Interviewer: What is the target?

Designer: A Vitis protein containing a retrotransposon Copia-like N-terminal domain. The sequence here may be just one domain of it.

Interviewer: The target reads: MARRGSTTSSSNRFGTLDSTHSDQSQMDDYESPYFLDNGDHPTVSLVSHHLTGGNYNTWNRVMSMALNAKNKLGFVDGIISCPCATDLLFGTWSLCNSMVISWILNVVSKEIADNLLYIDTIVEVWRDLHDRFH

The starting design, an 88-residue minibinder, reads: MSEAEEILEILREQLRLLRYAKEYYENVHPFYRRQKKPREEYLKFIEKKAEKIEDEELREEIEELIEEQKEVMEELEEKSKEELRRRQ

Folding the sequences together gives this model.
Amino acid sequence: MARRGSTTSSSNRFGTLDSTHSDQSQMDDYESPYFLDNGDHPTVSLVSHHLTGGNYNTWNRVMSMALNAKNKLGFVDGIISCPCATDLLFGTWSLCNSMVISWILNVVSKEIADNLLYIDTIVEVWRDLHDRFH
Amino acid sequence: MSEAEEILEILREQLRLLRYAKEYYENVHPFYRRQKKPREEYLKFIEKKAEKIEDEELREEIEELIEEQKEVMEELEEKSKEELRRRQ
């Protein structure tokens, strides 16, 4: 039985990372941006203070550090883009996208959260917060 | 590992995450609703891939997981409609 490649190779081969089989090792690999353990649920509060508007620069820095620690920064900066619906990982991406949005909603004021309810992707949420409060 | 086994493992993890979303409905619900159409198209794609699987037991298990995902999606949709009415 082959152990699935702990060393996903060729991180710098542009485009080839997505051409490998999307196998279980990506889902179980704690280094994968798609990895979510049992502690990564929608009610997690990633920063101790809520975004209220005037504190955007501080909030953004702390939130970015928290997302980086969970290996999810790529979702907010657009590096991990939405796959085509014919990609096996689309279903997983969609759920991760919703999870990160939920984490954002937990650390913004209620008024800000209400303004975000109609935005569909975390990249758009992140951009909206930047455009509105930067 | 075969393609069928890879699909099976991916669908099992997705089902776990969908059930998680249902459990924490208030935090995830608004954004899940907006993804419904793309997710339905995705499941149709998976159904077509499953039709090509020769192993009957694996094919049946994959089809069962697809149906379970559809059921959770319907539950999330019903909760979404109830919430929107209450907010309006």

Where does it sit?

Designer: Two binder helices lie against the target helix bearing Phe90, Gly91 and Leu95, and reach loops around Leu36, Leu88 and Asp120. Every structure and every gain, loss or tie we discuss is computed, not measured.

Interviewer: Is predicted binding lower or higher with glutamate in place of Gln35, in the binder's second helix?

Designer: Much higher. Gln35 hydrogen-bonds to the backbone of target Asp120. In a shifted pose, glutamate instead bonds to target Ser94 and Ser98 and rests against Leu95. Serine hydroxyls are good donors to a carboxylate, which may explain the gain. This mutant becomes the baseline.

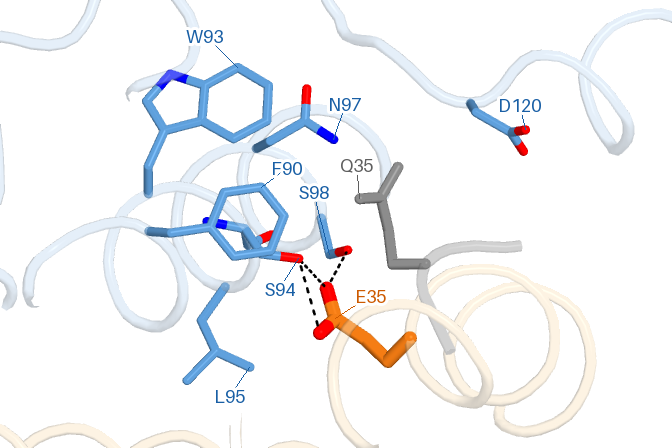
Glutamate in place of Gln35 near target Ser94, Leu95, Ser98 and Asp120, with the old side chain gray, the new one orange and target residues blue. The close-ups each come from a single predicted structure, whose polar contacts are dashed; the description keeps to bonds found in a majority of the models.

Interviewer: True or false: phenylalanine in place of Glu3, in the first helix, changes predicted binding very little.

Designer: True. Glu3 has no lasting contact. The ring leans on target Leu88, but binder Lys49 loses that same leucine, so this may be just an exchange. The baseline stays.

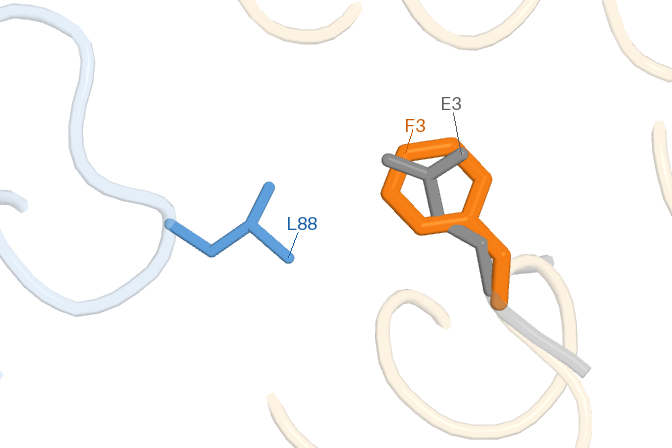
Phenylalanine in place of Glu3, with target Leu88.

Interviewer: Would you expect glutamate in place of Gln14, in the first helix, plus glutamine in place of Arg39, in the second, to loosen the hold?

Designer: No, the predicted hold tightens. Glu14 keeps the old contacts with target Gly91, Thr92 and Leu95 and adds a hydrogen bond to the Thr92 backbone. Gln39, like the arginine, bonds to the Gly91 backbone and touches Leu95. Binder Glu13 also gains a bond to the backbone of target Leu36. Neither mutation can be credited alone, and both enter the baseline.

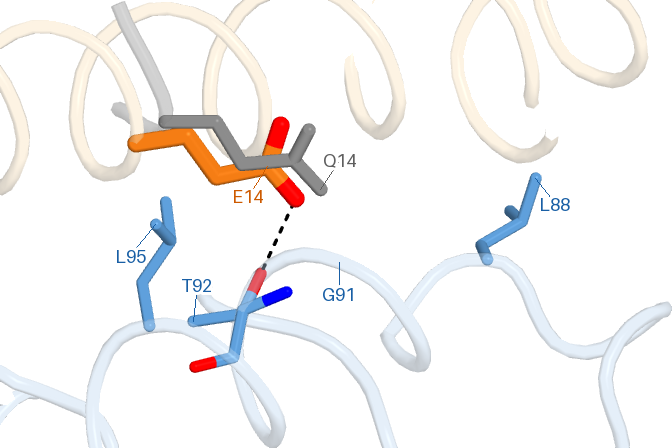
Glutamate in place of Gln14, with target Gly91, Thr92 and Leu95.

Interviewer: Is a mutant with lysine in place of Arg16, in the first helix, and methionine in place of Arg34, in the second, better, worse or the same?

Designer: Far worse, by prediction. Arg16 bonds to the backbone of target Leu36, while lysine finds no steady partner. Arg34 bonds to target Ser98 and lies against Ile101 and Asp120, whereas methionine meets only Leu95 as the pose shifts. Either lost guanidinium group could be responsible.

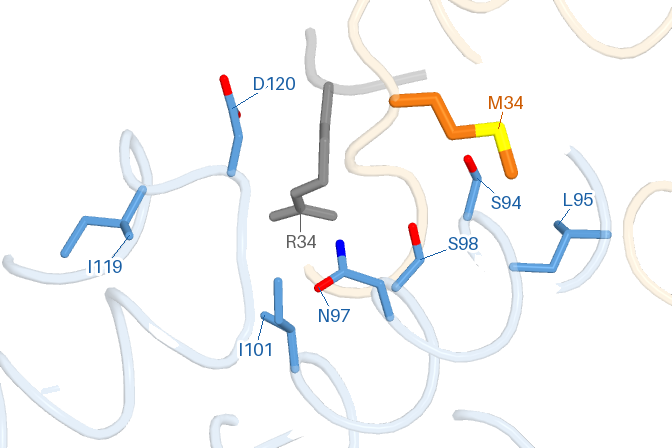
Methionine in place of Arg34, with target Leu95, Ser98, Ile101 and Asp120.

Interviewer: True or false: with methionine in place of Gln39, the binder is predicted to bind less well than the baseline.

Designer: True, much less well, and no reliable pose emerges. Both arginine and glutamine here can donate a hydrogen bond to the backbone of target Gly91. Methionine cannot, which suggests that greasy contact with Leu95 is not enough.

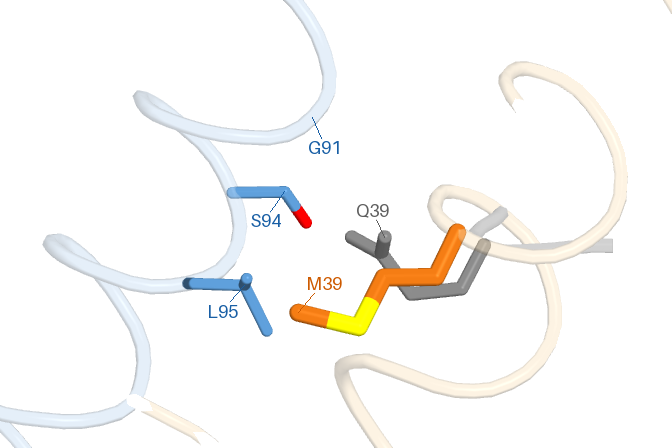
Methionine in place of Gln39, laid onto the earlier design's pose, with target Gly91, Ser94 and Leu95.

Interviewer: Does predicted binding go down or up with tryptophan in place of Glu3?

Designer: Sharply down. Glu3 only grazes target Leu88, and the mutant has no trustworthy placement. Phenylalanine is tolerated on the earlier baseline, so perhaps the larger ring is too much, but the contacts don't settle it.

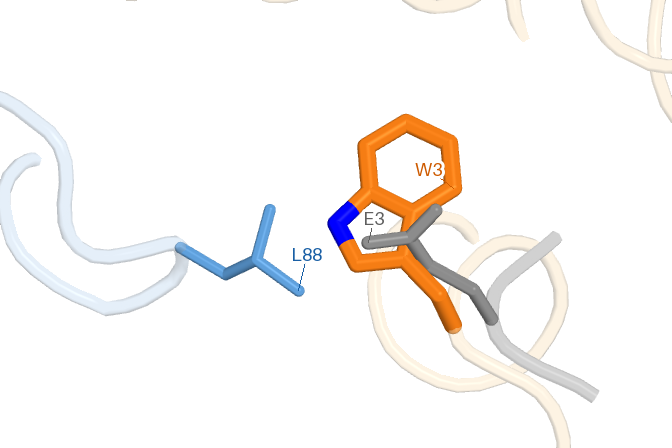
Tryptophan in place of Glu3, laid onto the earlier design's pose, with target Leu88.

Interviewer: True or false: threonine in place of Ile10, in the first helix, makes little difference.

Designer: False; predicted binding deteriorates greatly. Ile10 nestles against target Met27, Leu88 and Leu89. Threonine touches only Gly91, the binder moves, and its Glu13 loses Met27 and Leu36. A smaller, polar side chain probably serves that hydrophobic patch poorly.

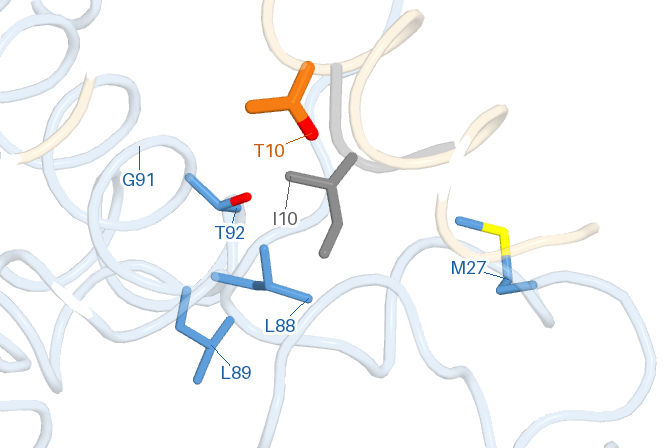
Threonine in place of Ile10, with target Met27, Leu88, Leu89 and Gly91.

Interviewer: Would you expect leucine in place of Arg34 to loosen the hold?

Designer: Yes, the modelled hold loosens a great deal. The arginine's bond to target Ser98 and its contacts with Ile101 and Asp120 give way to faint brushes with Leu95 and Ser98. The shifted pose also puts binder Glu35 near target Asp120, two negative charges together. This mutation stands alone, so the position seems to need arginine's reach and polar, positive tip.

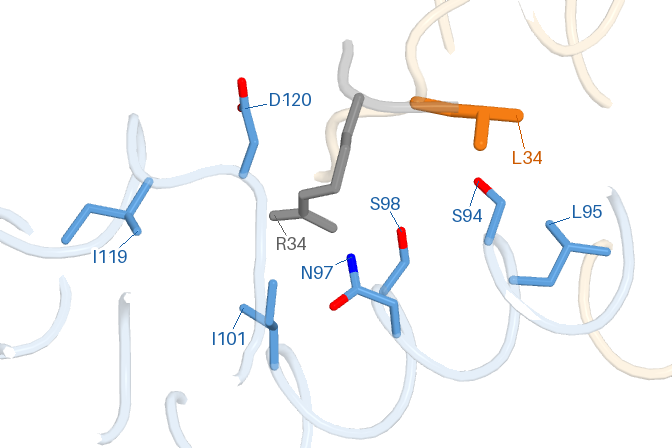
Leucine in place of Arg34, with target Leu95, Ser98, Ile101 and Asp120.

Interviewer: Take isoleucine in place of Tyr25, in the loop between those helices, with glutamate in place of Lys44, in the second helix. Better, worse or the same?

Designer: Predicted to be far worse. Tyr25 covers target Met99 and Ser102, but isoleucine meets Pro42 instead, in an altered pose. Neither side chain at binder position 44 makes steady contact. Losing the ring is the more visible cause, though the charge reversal could contribute.

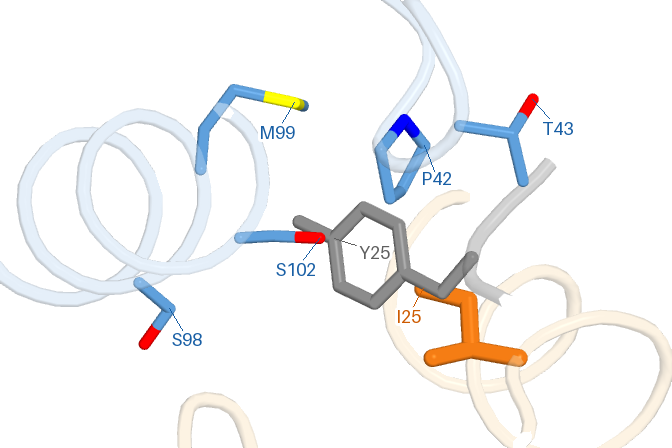
Isoleucine in place of Tyr25, with target Pro42, Met99 and Ser102.

Interviewer: True or false: with aspartate in place of Glu3 and, again, isoleucine in place of Tyr25, the binder falls short of the baseline.

Designer: True, far short in the prediction. Aspartate loses the faint touch on target Leu88, and isoleucine leaves Met99 and Ser102 without finding a stable partner. The pose moves too. Both mutants lacking Tyr25 suffer, which points toward its ring, but neither isolates it.

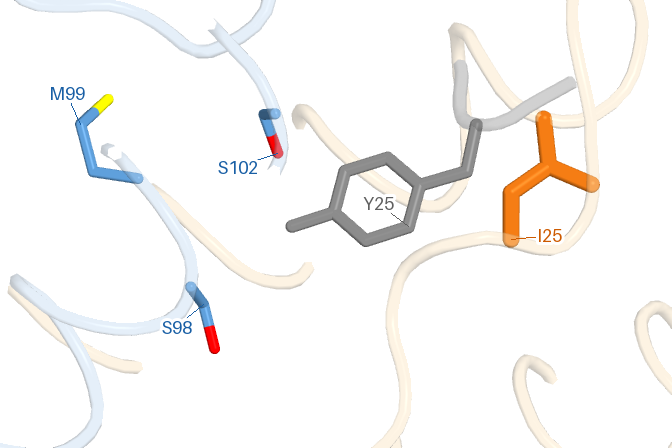
Isoleucine in place of Tyr25, with target Ser98, Met99 and Ser102.

Interviewer: Is computed binding lower or higher with glutamate in place of Phe31, in the second helix?

Designer: Much lower. Phe31 lies against target Leu95 and Ser98, and with glutamate there is no dependable pose. Putting a charge where an aromatic ring covers a leucine is probably costly, since the carboxylate must shed water to sit there.

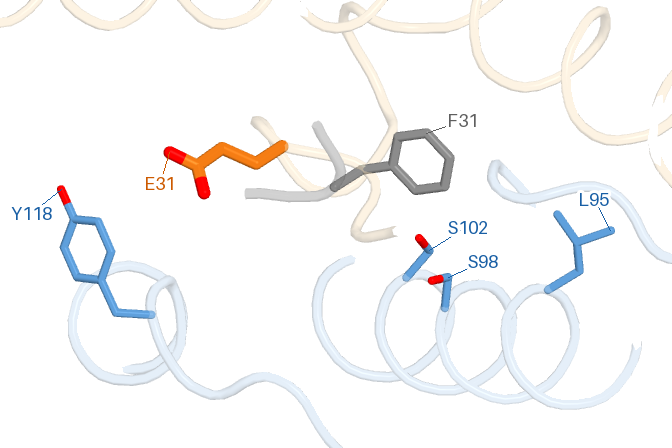
Glutamate in place of Phe31, with target Leu95, Ser98, Ser102 and Tyr118.

Interviewer: True or false: tryptophan in place of Tyr24, late in the first helix, hardly changes binding.

Designer: False; predicted binding drops steeply. Tyr24 has no steady contact in the baseline, and tryptophan just skims target Thr43. Yet the pose shifts, and binder Ile10 loses target Met27 and Leu89. The local contacts don't explain why.

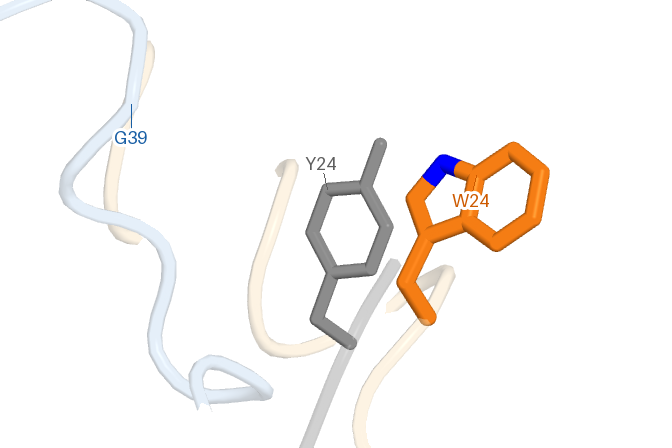
Tryptophan in place of Tyr24, with target Gly39.

Interviewer: Would aspartate in place of Arg16 and alanine in place of Tyr20, both in the first helix, loosen the hold?

Designer: Yes, greatly, in the prediction, leaving no credible pose. Arg16 bonds to the backbone of target Leu36, while Tyr20 rests on Leu36 and Met99 and bonds to Trp103. Aspartate cannot donate a hydrogen bond as arginine does, and alanine has neither ring nor hydroxyl. Their shares of the loss can't be separated.

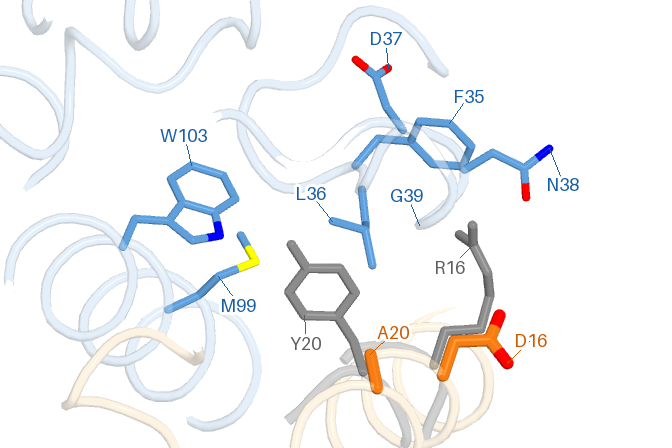
Alanine in place of Tyr20 and aspartate in place of Arg16, laid onto the earlier design's pose, with target Leu36, Met99 and Trp103.

Interviewer: Is lysine in place of Glu26, in the binder's loop, better, worse or the same?

Designer: Far worse, as computed. Both side chains make only glancing contact with target Asn106. Elsewhere, binder Ile10 loses target Met27, and binder Tyr20 loses its bond to Trp103. The charge reversal may act indirectly, but its own contacts offer no explanation.

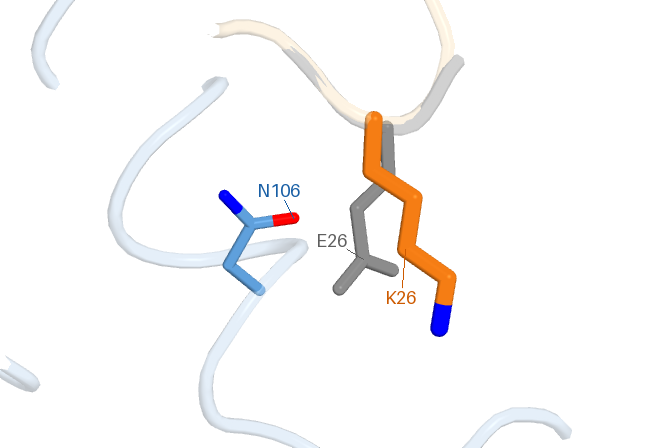
Lysine in place of Glu26, with target Asn106.

Interviewer: True or false: with valine in place of Glu13, in the first helix, the binder no longer matches the baseline.

Designer: True; it is predicted to bind far less well. Glu13 lies along target Met27 and Phe35 and bonds to the Leu36 backbone. Valine only brushes Leu95 in a displaced pose, and binder Tyr20 comes off Leu36 and Met99. Valine is probably too short, and its side chain cannot hydrogen-bond.

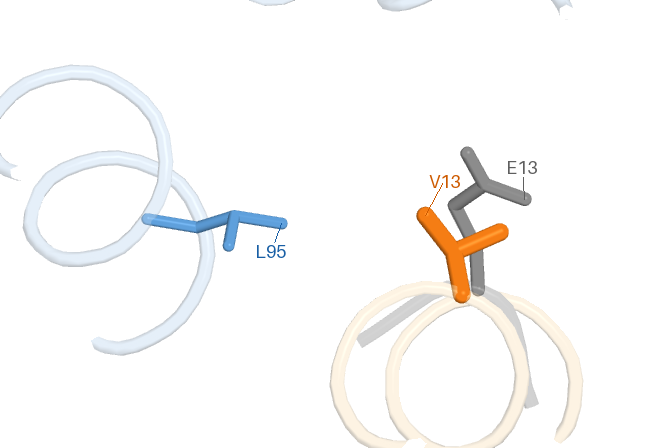
Valine in place of Glu13, with the old binder laid onto the new pose and target Leu95 shown.

Interviewer: Is predicted binding lower or higher with tyrosine in place of Phe45, in the second helix?

Designer: Much lower. Both rings rest on target Thr86, and tyrosine adds a hydrogen bond to its backbone, while binder Lys49 regains target Leu88. These contacts don't account for the drop, and they show that an extra hydrogen bond need not mean a better design.

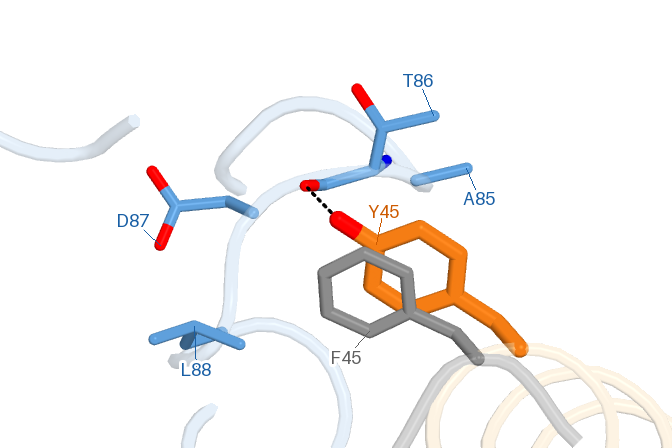
Tyrosine in place of Phe45, with target Ala85, Thr86, Asp87 and Leu88.

Interviewer: True or false: threonine in place of Glu6, in the first helix, leaves binding about the same.

Designer: False; predicted binding deteriorates markedly. Glu6 lies against target Leu88, while threonine makes no lasting contact. The pose shifts, and binder Ile10 loses Leu88 and Leu89. Glutamate's longer carbon stem may help cover that patch.

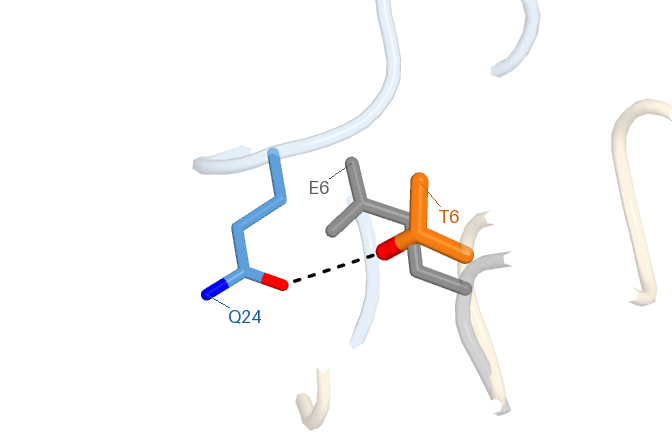
Threonine in place of Glu6, with the old binder laid onto the new pose and target Gln24 shown.

Interviewer: Which design is best overall?

Designer: The one with glutamate in place of both Gln14 and Gln35, and glutamine in place of Arg39. It is predicted to bind far better than the start, with a confidently modelled interface.

Its sequence is: MSEAEEILEILREELRLLRYAKEYYENVHPFYRREKKPQEEYLKFIEKKAEKIEDEELREEIEELIEEQKEVMEELEEKSKEELRRRQ

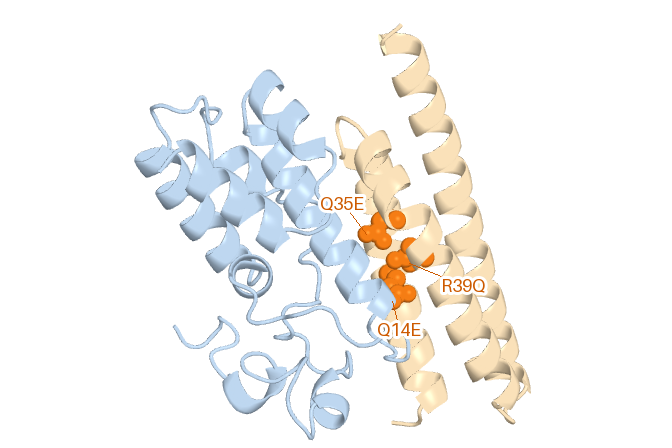
The whole final complex, with the target pale blue, the binder pale orange and the side chains that differ from the start as orange spheres.

Interviewer: So what does this target want from a binder?

Designer: The predictions favor hydrophobic cover combined with well-placed polar groups. For cover, they favor binder Ile10 on target Met27, Leu88 and Leu89, with Glu6 alongside, and aromatic Phe31 on target Leu95, which binder Leu17 and Leu18 also touch. Binder Tyr20 and Tyr25 over target Met99 look useful, though neither is changed alone.

For hydrogen bonds, they favor binder Glu35 and Arg34 at the target's Ser94 and Ser98 patch, a donor at binder position 39 for the Gly91 backbone, and binder Glu13 at the Leu36 backbone. Binder Glu14 at Thr92 and Arg16 at Leu36 fit too, on evidence from paired mutations only.

They disfavor hydrophobic replacements at binder positions 13, 34 and 39, threonine at 6 or 10, and a negative charge at 31. Even the binder's edges call for care: tryptophan at 3 or 24, lysine at 26 and tyrosine at 45 all lower predicted binding sharply.